# Reading the interface of a minibinder against a DUF86 protein

The starting design is a 93-residue minibinder that lays its second and third helices against a helical face of its target, a DUF86 domain-containing protein from Methanosarcinales. All structures and effects on binding here are computed rather than measured, so they may be mistaken.

Target sequence: MTQKDRYLSKFERFIREEEFILTHRIEDEVTERALLYALEVAIEISMDIIAMKIRDMGLKVEDDATNIERITREGILSTSEADFLRQMNGVRNFIVHRYNHLDMDIINEALSRIDELKGIIVKIAEY

Starting binder: MKDEKLEKLLDEVVEVGDEFSGKDNGEIFREVVRMERRRIIRRFGGGSSEEVIEILVRKFIKFVYKYLWRKGADDKFLEKVIELLEKLEEIFS

This is the structural model for those sequences.
């Protein structure tokens, strides 16, 4: 399996989750759980791609927040792109920890911006 | 039929991306573009509503536009993609 094939495998799964996000709305408990899962997985894939790029550059892979900081220092991302990645990682953490009152405004904003996340991870993968 | 018009539109989007990228750049982008085209076409003739398909095609075209913009593409490429968005609106008008 080539290095490129590893990234493309991640993108195939990301696109599947993105397609679900773009084609469904939260209408009941079932769709809510499905959309939260799809969002969580899409963000996880994005963090995996960042980690894969860190490793490919010969750097030590750390936690997601540190990996975002490291990729930002390489000059690949604008400040706004880096801030967006931090925000999306924060959304995943909200979902995973199931804070007592999950803020659906934050979730809905993240769902609405899934296409922006895709563009940033393509940029990272191509670096 | 809209499916035929949409398939032609999707092919034009792929062509713009290919013309911009050339041989040496954007290999990941080009493969992602082809993955997205395949997934959208798979929905043709299925249970997906026209609204769902329009959303997917619009997001696909916008993804290509943003990539070209970030890469500093000549205005001719950006204008071509805008024309494809207008064609999409005509198909669904």
């Amino acid at each position: 399996m080539t290095q490129k094939d590893r990234y493309l495998s991640k993108f195939e799964r990301f696109i599947r989750e993105e397609e679900f996000i773009l084609t469904h709305r939260i209408e009941d408990e079932v769709t809510e759980r499905a959309l939260l899962y799809a969002l969580e997985v899409a963000i996880e894939i994005s963090m995996d791609i960042i980690a894969m790029k860190i490793r490919d550059m010969g750097l030590k892979v750390e936690d997601d927040a540190t990996n975002i900081e490291r990729i930002t220092r390489e000059g690949i991302l604008s400040t706004s792109e880096a801030d967006f990645l931090r925000q999306m990682n924060g959304v995943r953490n909200f979902i995973v920890h199931r804070y007592n009152h999950l803020d659906m405004d934050i979730i809905n904003e993240a769902l609405s911006r899934i296409d922006e996340l895709k563009g940033i991870i393509v940029k990272i993968a191509e670096y | 039929m809209k499916d035929e018009k949409l398939e032609k539109l999707l092919d034009e989007v792929v062509e713009v991306g290919d013309e911009f990228s050339g041989k040496d750049n954007g290999e990941i982008f080009r493969e992602v573009v082809r993955m997205e085209r395949r997934r959208i076409i798979r929905r043709f003739g299925g249970g997906s509503s026209e609204e769902v398909i329009e959303i997917l095609v619009r997001k696909f075209i916008k993804f290509v536009y943003k990539y070209l913009w970030r890469k500093g593409a000549d205005d001719k490429f950006l204008e071509k993609v805008i024309e494809l968005l207008e064609k999409l609106e005509e198909i669904f008008s």

On helix 2, binder I28, V32 and M35 cover target F11 and its neighbours, while R39 and R43 form salt bridges with target E19. On helix 3, binder L56 meets target L22 and T23, and F63 lies across target K118, G119 and V122. This design is the first lead. Each candidate edits the current lead and is compared with it.

## 1. Candidate with E36F and R39Y

Q: What follows when E36F and R39Y put two aromatic rings on helix 2?

A: The candidate scores far below the current lead. Binder E36 forms a salt bridge with target K118, and R39 forms one with target E19. Neither ring can replace that charge pairing, which may be why no reliable complex is predicted.

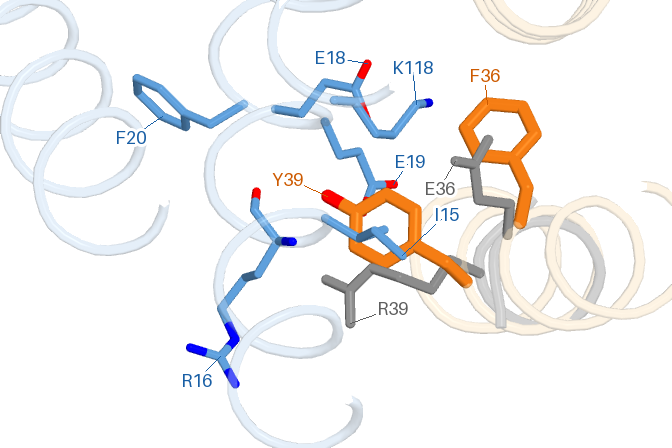
R39Y and E36F are overlaid on the earlier pose near target I15, E19 and K118, with old side chains gray, new ones orange and target residues blue. Here and below, any dashes link polar atoms that lie close in one sampled model; the text counts only contacts that most of the models share.

## 2. Candidate with M1S, M35R, E36T and I55R

Q: How do M1S, M35R, E36T and I55R fare together?

A: They give a better predicted binder, which becomes the current lead. Binder R35 trades methionine's contacts with target L8, F11 and I15 for a salt bridge with target E12. T36 hydrogen-bonds to target K118 and removes a negative charge beside target E18, plausibly easing repulsion. R55 hydrogen-bonds to the backbone of target L22, which isoleucine only grazed, though it sits near the like-charged target R25. Position 1 stays off the interface. No single edit can take the credit.

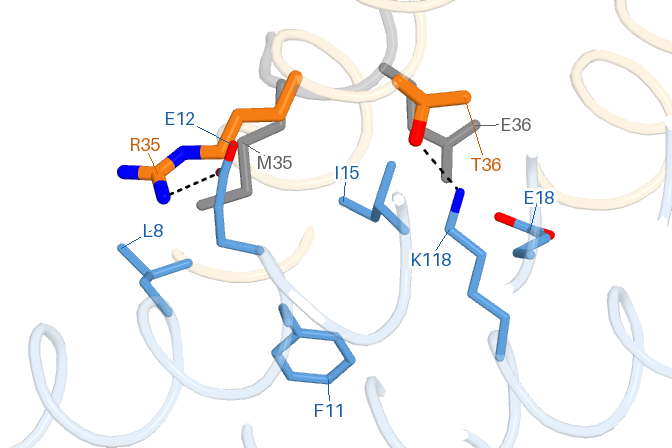
M35R and E36T are shown with target L8, F11, E12, I15, E18 and K118.

## 3. Candidate with F29H

Q: Can F29H exchange one ring for another on helix 2?

A: The result is far inferior by the score, with no dependable docking. Binder F29 rests against target V122 and makes a backbone hydrogen bond to target E126. Histidine has the same backbone, so its smaller, more polar ring is the likelier cause.

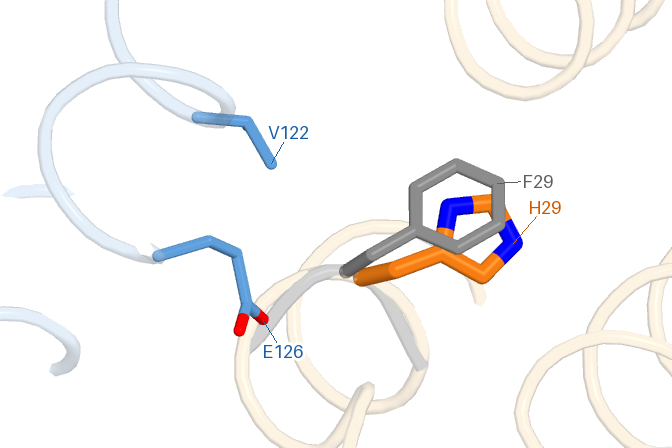
F29H is overlaid on the earlier pose beside target V122 and E126.

## 4. Candidate with I28L and R39N

Q: What do I28L and R39N do?

A: They make a much poorer predicted binder, whose placement is uncertain. Binder I28 nestles among target K4, Y7, L8, F11, A125 and E126, and leucine's different branching may fit less well. Asparagine at 39 is shorter than arginine and cannot form its salt bridge with target E19. Either edit could be responsible.

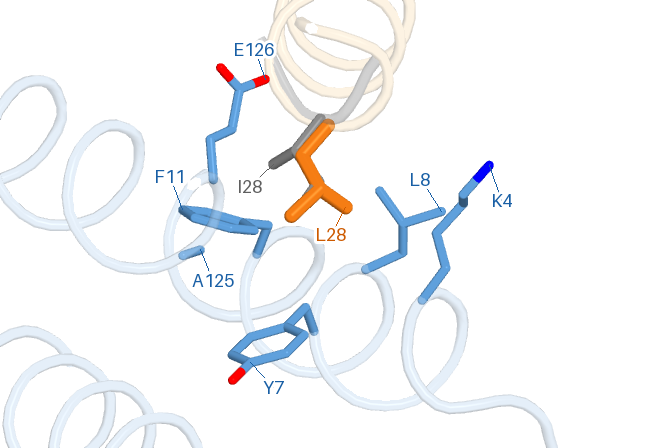
I28L is shown among target K4, Y7, L8, F11, A125 and E126.

## 5. Candidate with E27Q, I28K, V52N and F63W

Q: How does the binder respond to E27Q, I28K, V52N and F63W?

A: It scores far below the current lead. The pose changes, and all four positions lose their regular contacts: 27 with target K4, 28 with the patch around target F11, 52 with target T23, and 63 with target K118, G119 and V122. A charge in the greasy patch or a larger ring at 63 could each disturb the fit.

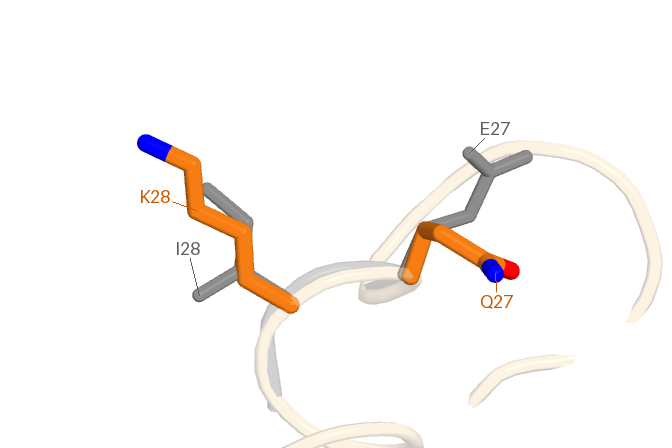
I28K and E27Q are shown with the earlier binder overlaid on the new pose and no target residue near enough to draw.

## 6. Candidate with E27R, E51N, K59V and R70N

Q: Where do E27R, E51N, K59V and R70N leave the design?

A: It is far inferior by the score and has no trustworthy pose. The edits remove the charges behind three salt bridges: binder E51 with target R25, K59 with target D115, and R70 with target E81. E27R also puts a positive charge near target K4. Which change matters is unresolved.

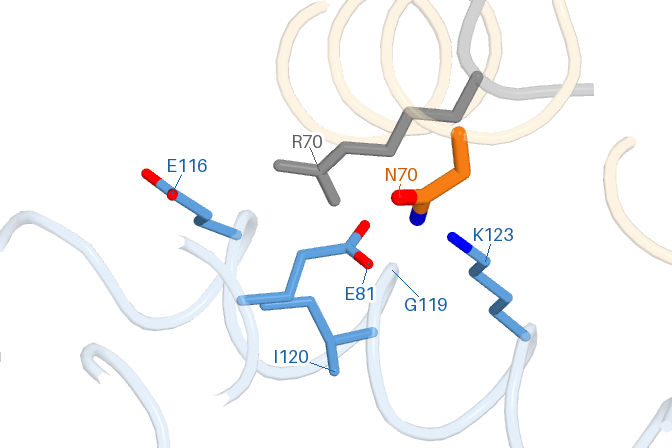
R70N is overlaid on the earlier pose near target E81, I120 and K123.

## 7. Candidate with F29M and R39Y

Q: What is the effect of pairing F29M with R39Y?

A: The score falls far below the current lead's, and docking is unreliable. Methionine stays hydrophobic but lacks the flat ring that binder F29 sets against target V122. Tyrosine at 39 gives up the charge that pairs with target E19. Both losses may contribute.

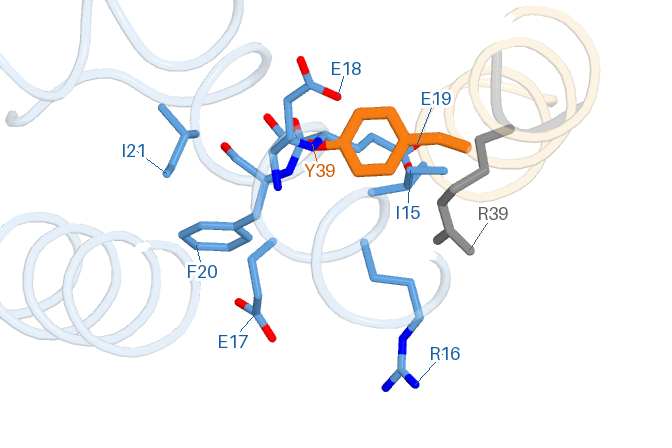
R39Y is overlaid on the earlier pose near target I15, R16 and E19.

## 8. Candidate with R43K, L56D, F63Y and R70F

Q: How does the combination R43K, L56D, F63Y and R70F compare?

A: It is a far poorer predicted binder, with no well-defined complex. L56D places a carboxylate where leucine meets target L22 and T23, probably a costly exchange. F63Y adds a hydroxyl to the ring over target G119, R43K shortens a partner of target E19, and R70F removes the charge facing target E81. Their effects cannot be separated.

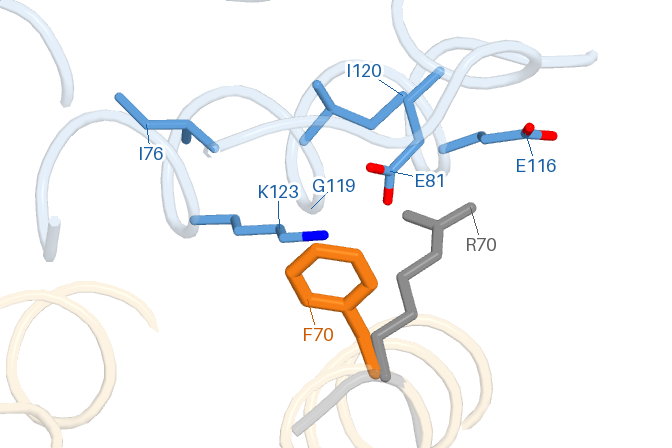
R70F is overlaid on the earlier pose near target E81, I120 and K123.

## 9. Candidate with K59A

Q: What happens when K59A trims a lysine on helix 3?

A: The candidate scores about level with the current lead, which is retained. Binder A59 still touches target L22 but loses the salt bridge with target D115 and the hydrogen bond to the backbone of target S112. Binder R55 now leans on L22 too. The lysine's polar links appear dispensable, perhaps because water competes for them.

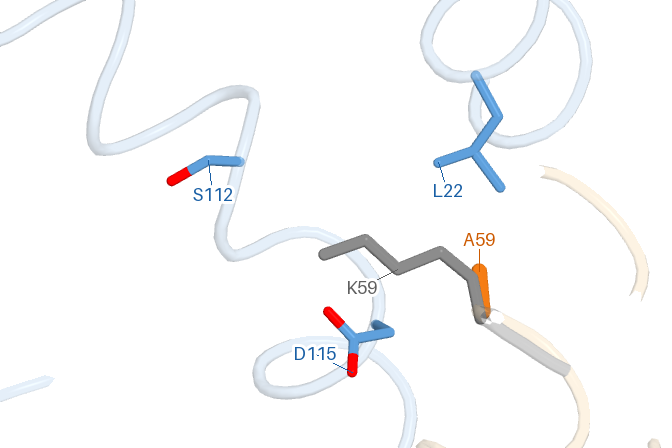
K59A is shown with target L22, S112 and D115.

## 10. Candidate with R43H

Q: How does R43H on helix 2 affect the design?

A: It is superior by the score and becomes the current lead. Binder R43 forms a salt bridge with target E19 and a hydrogen bond with target T23. H43 instead hydrogen-bonds to E19 and rests against T23. The compact ring may give up less flexibility on binding, while binder R39 still supplies a charge for E19.

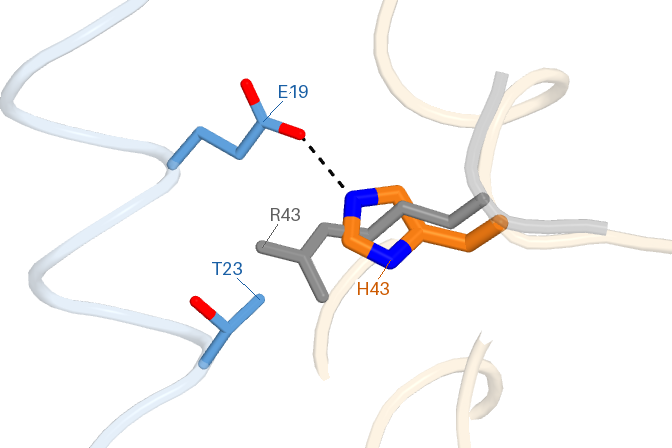
R43H is shown beside target E19 and T23.

## 11. Candidate with E27G and R39D

Q: What comes of E27G with R39D?

A: A much poorer predicted binder results, lacking a credible pose. Glycine removes binder E27's salt bridge with target K4 and may loosen the helix. Aspartate at 39 faces target E19 with a like charge, so attraction probably turns to repulsion.

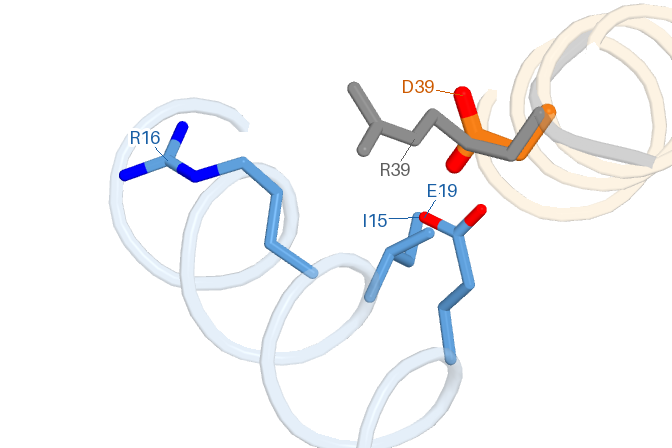
R39D is overlaid on the earlier pose near target I15, R16 and E19.

## 12. Candidate with I28A, R39L, E51W and K62E

Q: How do I28A, R39L, E51W and K62E perform?

A: Together they score far below the current lead, and the binder finds no settled position. Alanine at 28 fills little of the space beside target Y7, F11 and A125. R39L and E51W rule out salt bridges with target E19 and R25, respectively. K62E puts an acid where lysine brushes target D115. Any of these could hurt.

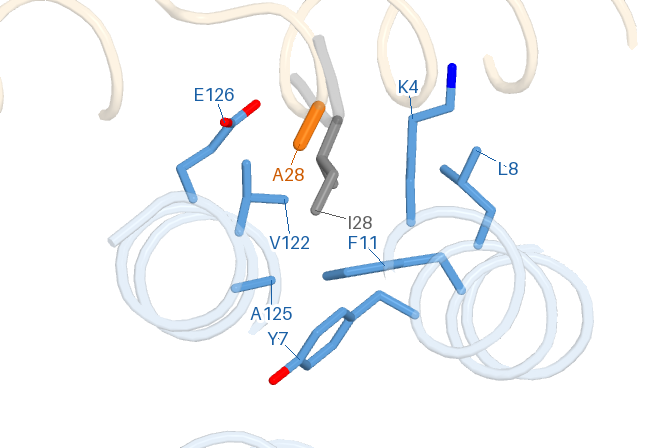
I28A is overlaid on the earlier pose near target Y7, F11, A125 and E126.

## 13. Candidate with E31R, R39D, K59P and K66E

Q: What do E31R, R39D, K59P and K66E bring?

A: The design is far inferior by the score, with its docking in doubt. Binder D39 would face target E19, and E66 would face target D115 and E116, both former salt-bridge sites. Proline at 59 could kink helix 3, a risk alanine does not carry. E31R also reverses a charge beside target L8, so no one cause stands out.

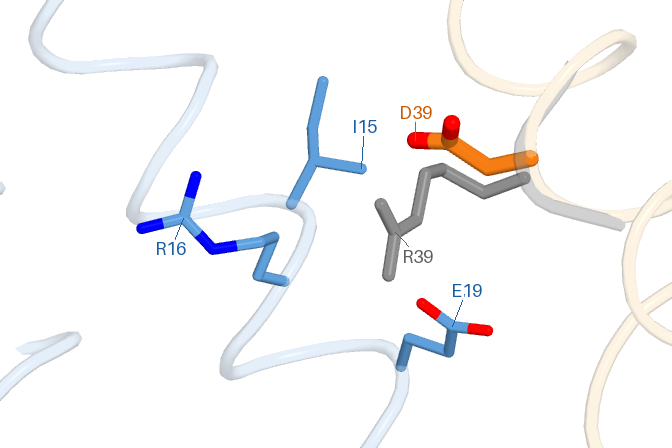
R39D is overlaid on the earlier pose with target I15, R16 and E19 drawn.

## 14. Candidate with E27R, V32E, E51K and Y67F

Q: How does the design fare with E27R, V32E, E51K and Y67F?

A: It becomes a far poorer predicted binder. It docks another way, with none of these positions holding a consistent contact. Binder V32 normally touches target F11 and V122, an unpromising home for glutamate. E27R and E51K reverse the charges paired with target K4 and R25, and Y67F removes a hydroxyl near target K123. The blame may be shared.

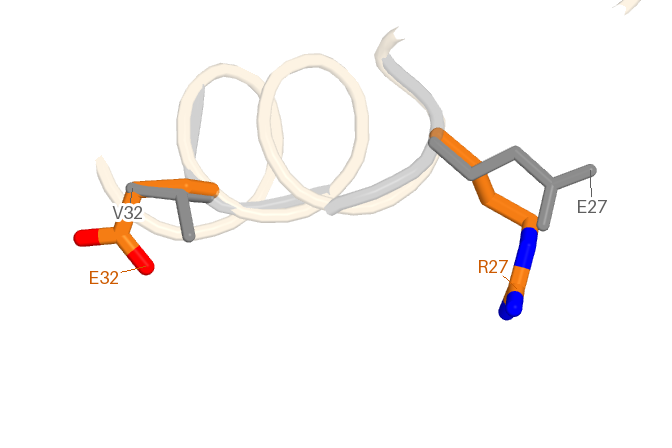
V32E and E27R are shown with the earlier binder overlaid on the new pose, with no target residue close enough to appear.

## 15. Candidate with E27A, I28V, R39K and Y67E

Q: What is the outcome of E27A, I28V, R39K and Y67E?

A: The candidate scores far below the current lead. The binder relocates, and all four positions lose their hold. I28V and R39K preserve the chemistry facing target F11 and E19 but shorten the reach. E27A drops the charge for target K4, and Y67E replaces a ring over target V122 with an acid. The milder edits cannot be judged separately.

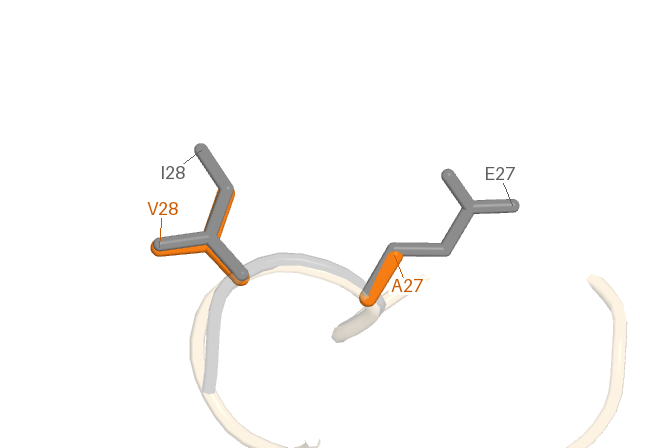
I28V and E27A are shown with the earlier binder overlaid on the new pose and no target residue within drawing range.

## 16. Candidate with K66N and R70T

Q: What happens when K66N and R70T remove two positive charges from helix 3?

A: The candidate is far superior by the score and becomes the current lead. Binder N66 gives up salt bridges with target D115 and E116, only skimming E116. T70 exchanges a salt bridge with target E81 for hydrogen bonds to both E81 and target K123, and sits against K123. A short, neutral hydroxyl side chain may suit these mixed charges, but neither edit is tested alone.

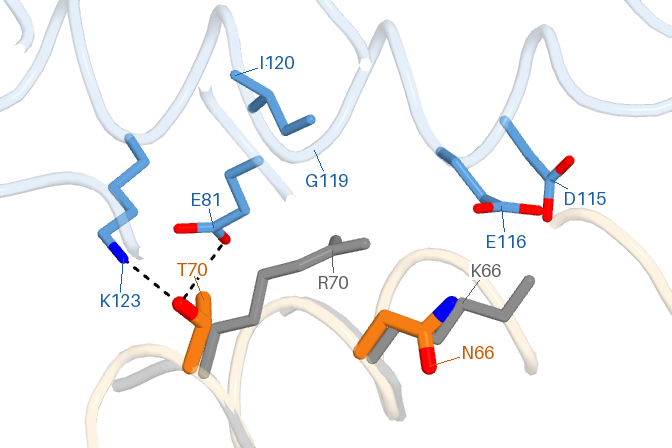
R70T and K66N are shown with target E81, D115, E116 and K123.

## 17. Candidate with F63L

Q: Can leucine stand in for phenylalanine through F63L?

A: This edit alone makes a far poorer predicted binder, with no secure pose. Binder F63 spans target K118, G119 and V122. Glycine leaves an opening on the target helix that a flat ring probably covers better than leucine, so hydrophobicity alone seems insufficient.

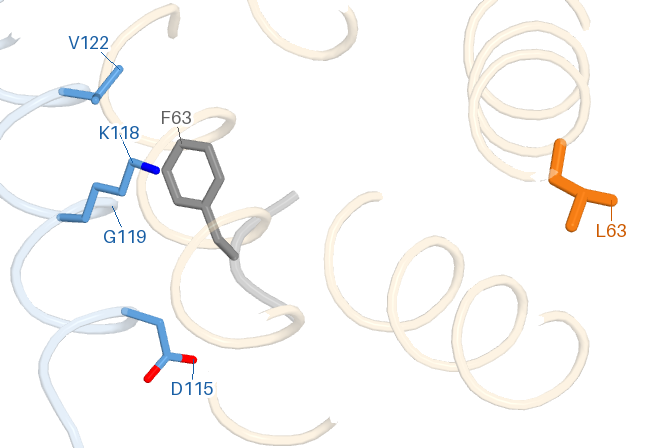
F63L is overlaid on the earlier pose near target K118, G119 and V122.

## 18. Candidate with F29H and R39N

Q: How do F29H and R39N behave together?

A: They score far below the current lead. Binder H29 keeps its contacts with target V122 and E126, but N39 loses the salt bridge and only grazes target I15 and E19. The pose slips, binder E27 and I28 lose backbone hydrogen bonds to E126, and Y67 leaves target K123. Although N39 shows the clearer local loss, F29H alone was harmful earlier.

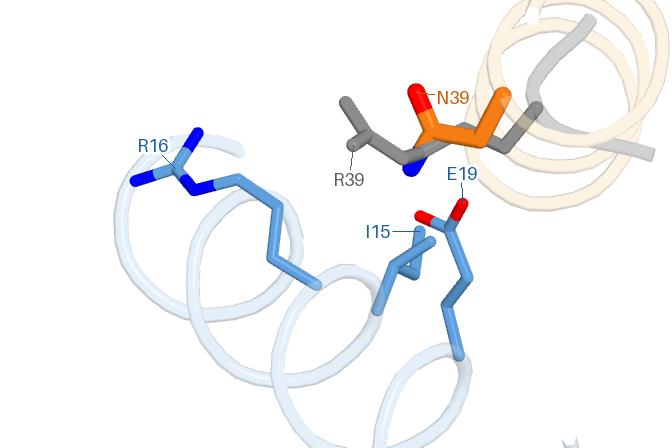
R39N is shown beside target I15, R16 and E19.

## 19. Candidate with R35S

Q: What does shortening binder position 35 through R35S do?

A: The predicted binding is about unchanged, and the current lead stays. Binder S35 loses the salt bridge with target E12, making only faint contact with E12 and I15. Binder I28 gains target L8, and Y67 moves from target K123 to a hydrogen bond with target E126. The backbone bonds from E27 and I28 to E126 vanish here too, so their loss need not be costly.

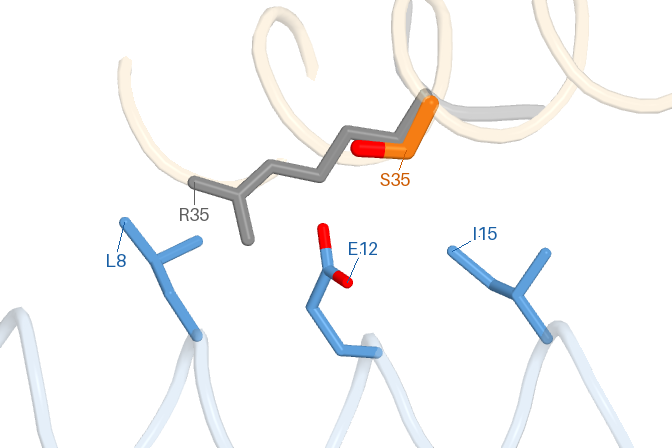
R35S is shown with target L8, E12 and I15.

## The best design and what the target wants

Candidate 16 is the best overall, carrying M1S, M35R, E36T, R43H, I55R, K66N and R70T. It scores far above the start, and its interface is predicted with confidence.

Final binder: SKDEKLEKLLDEVVEVGDEFSGKDNGEIFREVVRRTRRRIIRHFGGGSSEEVIERLVRKFIKFVYNYLWTKGADDKFLEKVIELLEKLEEIFS

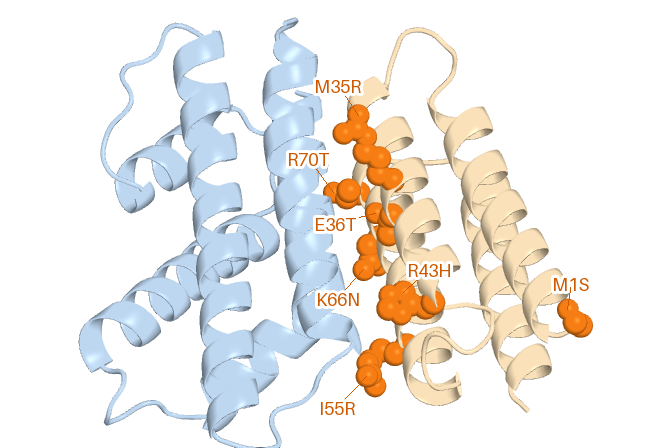
The whole final complex shows the target in pale blue, the binder in pale orange and the side chains changed from the start as orange spheres.

The predictions favor a closely fitted hydrophobic core. Binder F29 against target V122 and F63 over target G119 have the most direct support, since a single edit at either is very damaging. Binder I28 and V32 near target F11, L56 against target L22, and Y67 over target V122 also seem worth keeping, though they change only in combinations.

Around that core, the predictions favor arginine at binder 39 facing target E19. Every candidate replacing it scores far lower, although each carries other edits. Compact polar residues suit the rim: histidine at 43, supported on its own, and threonine at 36 and 70 and asparagine at 66, supported within groups. The salt bridges from binder 35 and 59 each appear optional.

The predictions argue against charges in the hydrophobic patches, reshaped rings at binder 29 or 63, and proline within helix 3. They also disfavor acids facing target E19 or D115 and bases replacing the binder acids that face target K4 or R25, though that evidence comes from combined edits.